# Changing a minibinder against a Ktedonobacterales helix-turn-helix protein

The target is a helix-turn-helix domain-containing protein from Ktedonobacterales, possibly just one domain of it. The site spans a helical surface and a neighboring pair of strands joined by a short loop.

Target sequence: MAANSTAAIEPTQRFFTIYEAAQILKVSQDTVRRMVRRGQLKCVVITEKIRRIPQEALNELAQKGMNDEKAW

The starting binder is a helical minibinder of 91 residues: SPVSEKTVEKFEKEFLKYAEESREVILGSKTPTEDIVDVAYNVAFDLVPEEIADQFLRELAEFVEKNPGTIKEMIKKIKDFGKKFLRRMMQ

Backbone model:
């Protein structure tokens, strides 16, 4: 993993690359891409083939995971 | 086989088209190689079964890590890698 260049997530950043989202969620980029494909993680289409993950999507996913953990 | 020479030709054409359409995003990116990979992956995903597209992404990620370059170089390298990968899948 490239250290400082990918660690340059700005404190007020509202949109994240797939790589940045994977780092935040502590999963692989493959996992993030599959989640986006399956509608499990909301994305913003910047160009037809480039997508970004909004902060809102990461927040919603984190909240859902906390709720689901009680039912393990 | 779900991959043919027509698939390879379509991948090359669509990849170059969408890389050009994404030019300003890629040129302004802190991580331009990751954006170029996204273009290649998403083009392939529309052309081949998901299992093949996922394998493509895994191999492509390893390839770009071992073969860094300028934006122009990476567009060519990823294009050529994708064509070679898809030709292998024709088997």

All structures and binding effects here are model predictions, so experiments might show something different. Each mutant is compared with the parent, meaning the best design so far. Changes are always in the binder.

## I26V/S29W

Binder I26, in helix 1, only grazes target I50, and the loop residue S29 grazes target R52. Going to I26V/S29W gives a predicted loss of affinity. The mutant has no reliable pose, so there are no new contacts to read. Tryptophan may be too bulky here, or valine may support the helix less well, but the pair can't be separated.

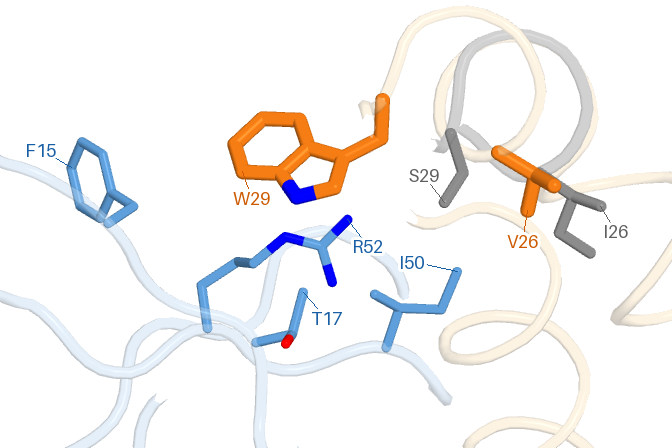
I26V/S29W near target F15, T17, I50 and R52, with old side chains in gray, new ones in orange and target residues in blue. Throughout, dashed lines are the polar contacts of just the one model drawn; a bond that most other predictions lack is treated as absent in the text.

## F45Y

F45, in binder helix 2, rests against target R37. Should F45Y be adopted, the target is expected to be held about as tightly as before. Tyrosine keeps the packing and adds a hydrogen bond to R37, while binder E50 loses its salt bridge to target R38. An extra hydrogen bond needn't be a net gain.

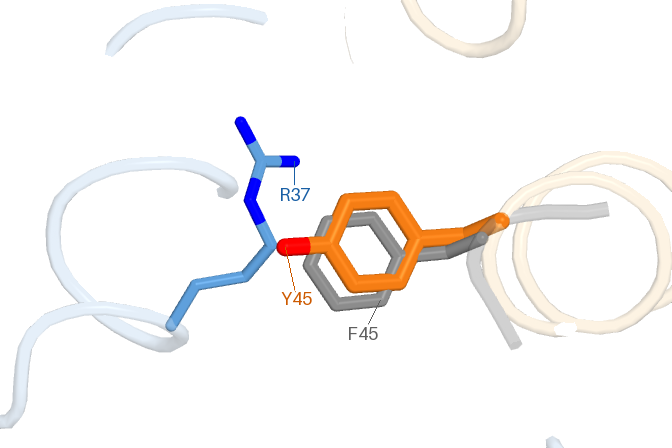
F45Y beside target R37.

## S22Y

Binder S22, in helix 1, hydrogen-bonds to target T47 and packs against T47 and I50. The predicted call on S22Y is that it sharply reduces binding. No trustworthy pose emerges. Serine probably fits where the helix runs close to the target's strands, leaving no room for an aromatic ring.

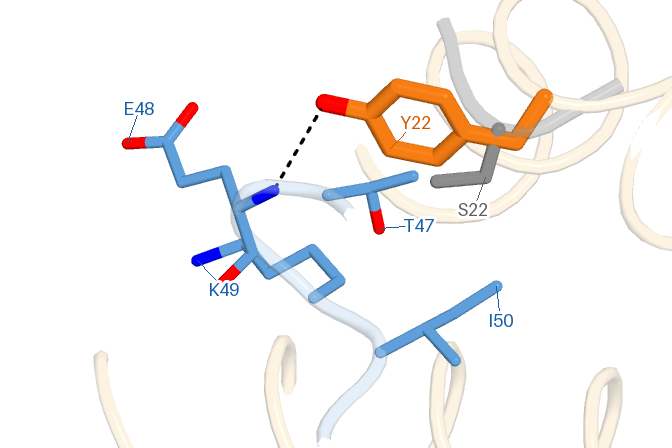
S22Y with target T47, E48, K49 and I50.

## T31V

The binder's loop residue T31 lightly touches target T17. With T31V in place, predicted binding stays about level. Valine just brushes target N4 and T17. It is nearly the same size as threonine, so the hydroxyl apparently contributes little.

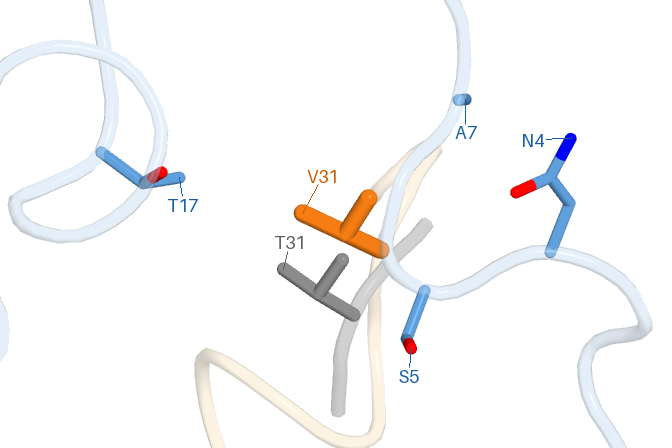
T31V near target N4, S5, A7 and T17.

## E21D

E21, in binder helix 1, has only a glancing contact with target T47. E21D comes out at roughly equal predicted affinity. The shorter aspartate has no consistent target contact, but there was probably little to lose.

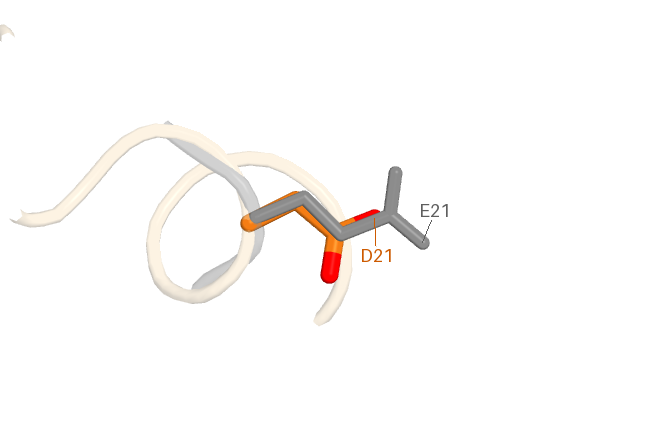
E21D, with no target residue close enough to be drawn.

## D54E/L57D

In binder helix 3, D54 forms a salt bridge with target R37, and L57 packs against target R33. Make both changes and the target is predicted to be held more tightly, so this mutant becomes the parent.

E54 now pairs with target R34 as well as R37, and D57 keeps the packing on R33 while adding a salt bridge. Acids seem to suit this arginine-rich helix enough to outweigh both sitting near the like-charged target D30, and binder E50 losing its bridge to target R38. Neither change can be credited alone.

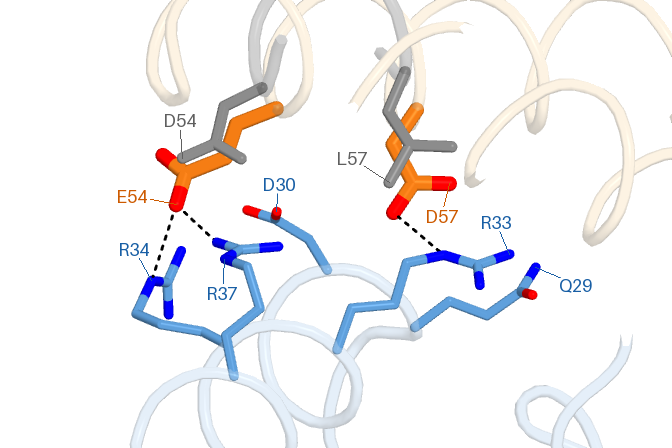
D54E/L57D facing target Q29, D30, R33, R34 and R37.

## F45E

Binder F45 still lies against target R37. The model's call on F45E is that it does little to binding. Glutamate hardly touches R37, despite the opposite charge. Elsewhere, binder K30 gains hydrogen bonds to target Q13 and the A8 backbone, and binder E50 regains target R38. Either these offset the lost packing or the ring matters little.

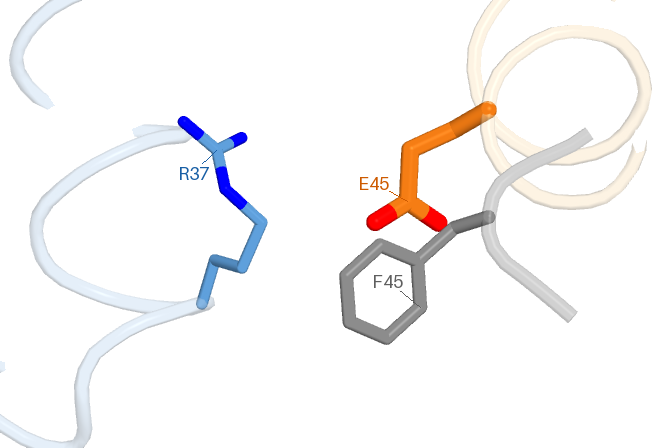
F45E beside target R37.

## D46L

D46, in binder helix 2, makes a salt bridge with K49 in the target's loop. With leucine there, predicted binding falls. L46 makes only slight contact with K49, so the likely cost is giving up a charge pair without getting useful hydrophobic packing back.

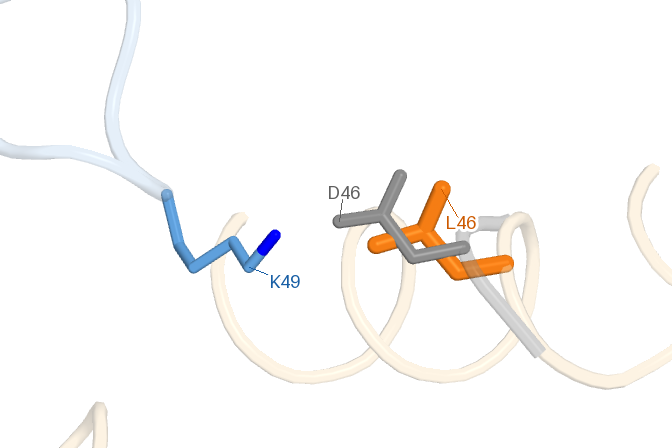
D46L beside target K49.

## D35E

D35, in binder helix 2, packs against target I50 and forms a salt bridge with target R52. D35E brings a predicted affinity gain and is carried forward.

Glutamate keeps the R52 bridge but gives up the I50 packing. Meanwhile, binder T31 settles against target Y19, binder E34 hydrogen-bonds to target Q29, and binder E50 pairs with target R38. The longer side chain may let the binder sit a little differently while still reaching R52.

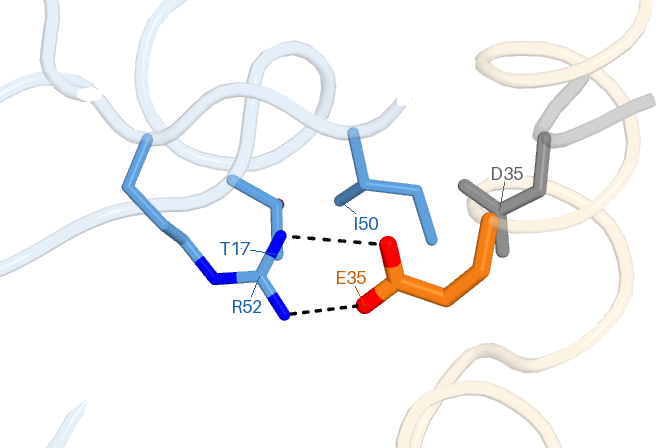
D35E with target T17, I50 and R52.

## F45Y on the D35E parent

Binder F45 packs against target R37 in this parent too. If tyrosine replaces it, the modelled hold on the target is about the same. Y45 packs on R37, this time without the hydrogen bond, which supports reading this as a tolerant position.

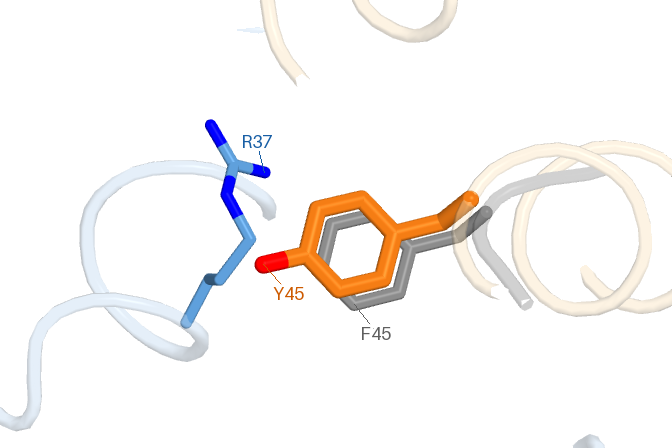
F45Y beside target R37.

## V37D

Binder V37, in helix 2, only skims target R33. The prediction for V37D is a large reduction in binding.

Aspartate does form a salt bridge with R33, and binder D38 gains a hydrogen bond to the target R51 backbone. However, binder T31 and E34 lose their contacts with target Y19 and Q29. The contacts don't fully explain so large a drop. Valine may support the binder's own fold, or another acid beside binder D38 may be costly.

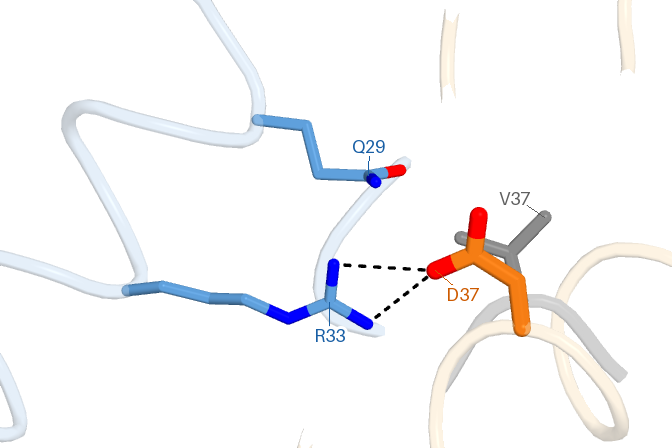
V37D near target Q29 and R33.

## V25E

V25, in binder helix 1, packs against target I46 and I50. With V25E in place, computed binding drops. Glutamate still touches both isoleucines and adds a salt bridge to target R52. Stripping water from a charge on this hydrophobic patch probably costs more than the bridge returns.

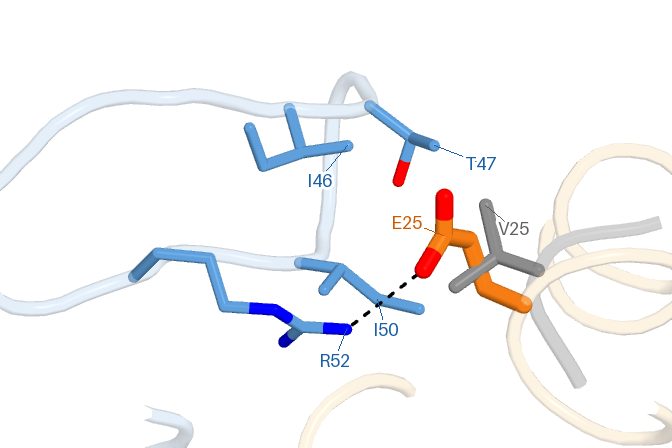
V25E with target I46, T47, I50 and R52.

## E34R/Y41T

In binder helix 2, E34 packs on target Y19 and hydrogen-bonds to Q29, while Y41 packs on target R33 and hydrogen-bonds to R37. Together, E34R/Y41T gives a predicted affinity loss.

Both new residues keep the packing but lose the hydrogen bonds, and binder T31 comes off target Y19. Threonine is probably too short to reach R37, and arginine brings positive charge toward an already basic surface. Either change could be responsible.

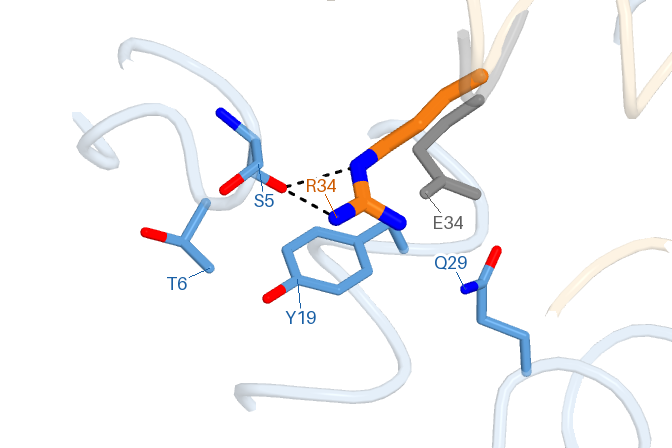
The E34R change with target S5, T6, Y19 and Q29.

## E35D/E54S

Binder E35 pairs with target R52, and binder E54 pairs with target R34 and R37, also packing on the latter. Should E35D/E54S be adopted, the target is expected to be held about equally well, so the parent stays.

D35 keeps R52 and recovers the packing on target I50, while S54 trades its salt bridges for a hydrogen bond to target D30. Binder V25 gains contact with target T47, but binder T31, E34 and D57 lose contacts with target Y19, Q29 and D30, respectively. Since D35E alone helped the prediction, serine may be compensating for its reversal, though S54 is not tested alone.

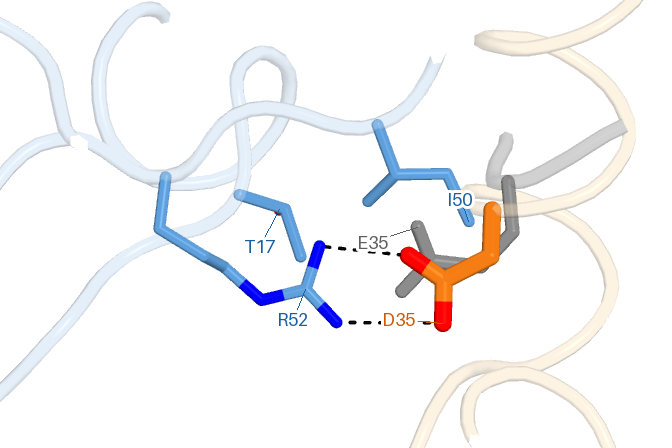
The E35D change with target T17, I50 and R52.

## T31Y

In the current parent, binder T31 packs against target Y19. The predicted call on T31Y is that it enhances binding, and it joins the parent. Tyrosine packs against both Y19 and E20 of the target. A broad ring plausibly covers surface that threonine, or the similarly small valine tried earlier, cannot reach.

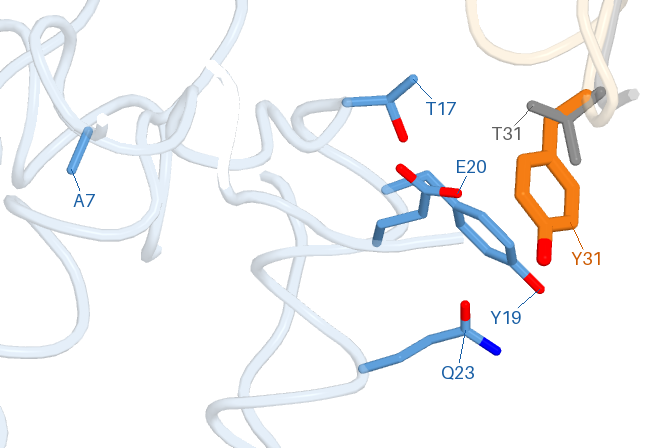
T31Y with target A7, T17, Y19, E20 and Q23.

## Y18T

Y18, in binder helix 1, lies against the target's loop residues E48 and K49. With threonine there, predicted binding falls steeply.

T18 retains only K49. Binder S22 loses its hydrogen bond and packing with target T47, binder D38 comes off target I18, and binder E21 ends up near the like-charged target E48. The ring seems to position helix 1, so removing it disturbs other contacts too.

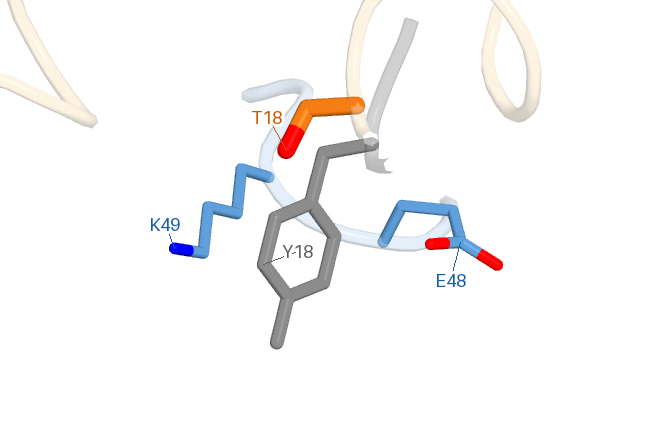
Y18T beside target E48 and K49.

## Y31K

Binder Y31 covers target Y19 and E20. Y31K comes out as a predicted loss of affinity. Lysine keeps Y19 but loses E20, forming no salt bridge despite the opposite charge. Binder D38 and R58 also lose packing on target I18 and D30, respectively. A flexible chain is probably a poor substitute for a flat ring here.

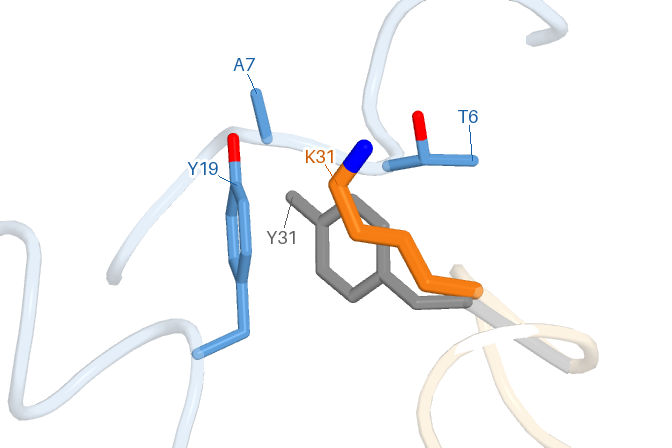
Y31K near target T6, A7 and Y19, with the old binder laid onto the new pose.

## D38E

D38, in binder helix 2, packs on target I18 and forms a salt bridge with target R33. Lengthen it to glutamate and the target is predicted to be held more tightly, so D38E is kept.

E38 bridges target R33 and R51, hydrogen-bonds to the R51 backbone, and packs on I50 in place of I18. Binder N42 also gains a hydrogen bond to R51. The extra methylene likely lets one acid link the target's helix and strand. That apparently outweighs binder E21 nearing target E48 and binder E50 losing its packing on target R37.

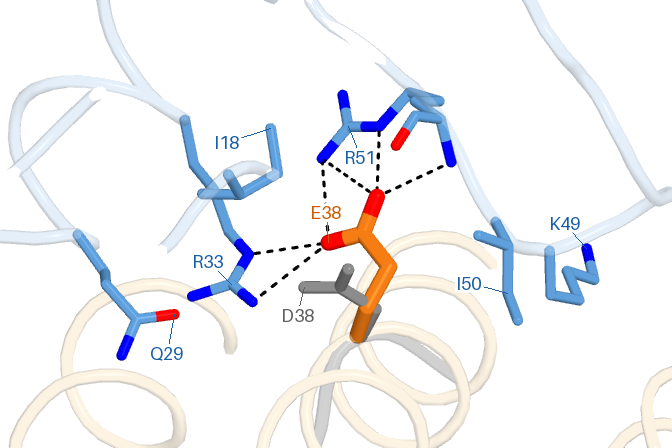
D38E among target I18, Q29, R33, K49, I50 and R51.

## The final design

The best design carries T31Y/D35E/D38E/D54E/L57D. Its predicted binding is far better than the starting binder's, and the modelled interface is confident.

Final sequence: SPVSEKTVEKFEKEFLKYAEESREVILGSKYPTEEIVEVAYNVAFDLVPEEIAEQFDRELAEFVEKNPGTIKEMIKKIKDFGKKFLRRMMQ

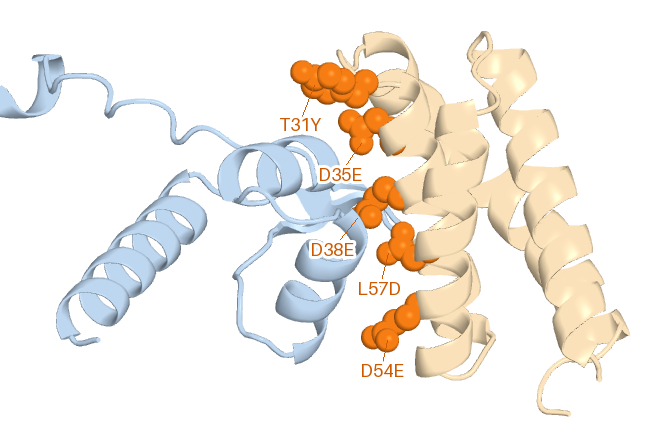
The final complex, with the target in pale blue, the binder in pale orange, and side chains that differ from the start as orange spheres.

## What this target wants from a binder

The predictions favor well-placed acids facing the target's basic residues. On the binder, that means glutamate at 38 for target R33 and R51, glutamate at 35 for R52, and aspartate at 46 for K49. Binder E54 and D57 are favored as a pair against target R34 and R33, though 54 may also accept serine.

Against the target's strands and loop, the predictions favor shape fit: a large ring at binder 18, a small hydrogen-bonding residue at 22, and a hydrophobic one at 25. Tyrosine at binder 31 suits target Y19 and E20. Binder E34 and Y41 are best kept, although they were only changed together, while binder 45 and 21 tolerate the changes tried.

The things to avoid in the binder are bulk at 22, a small residue at 18, lysine at 31, leucine at 46 and the I26V/S29W pair. Acids also don't belong everywhere: at binder 25 and 37 they form new salt bridges and still lower predicted binding.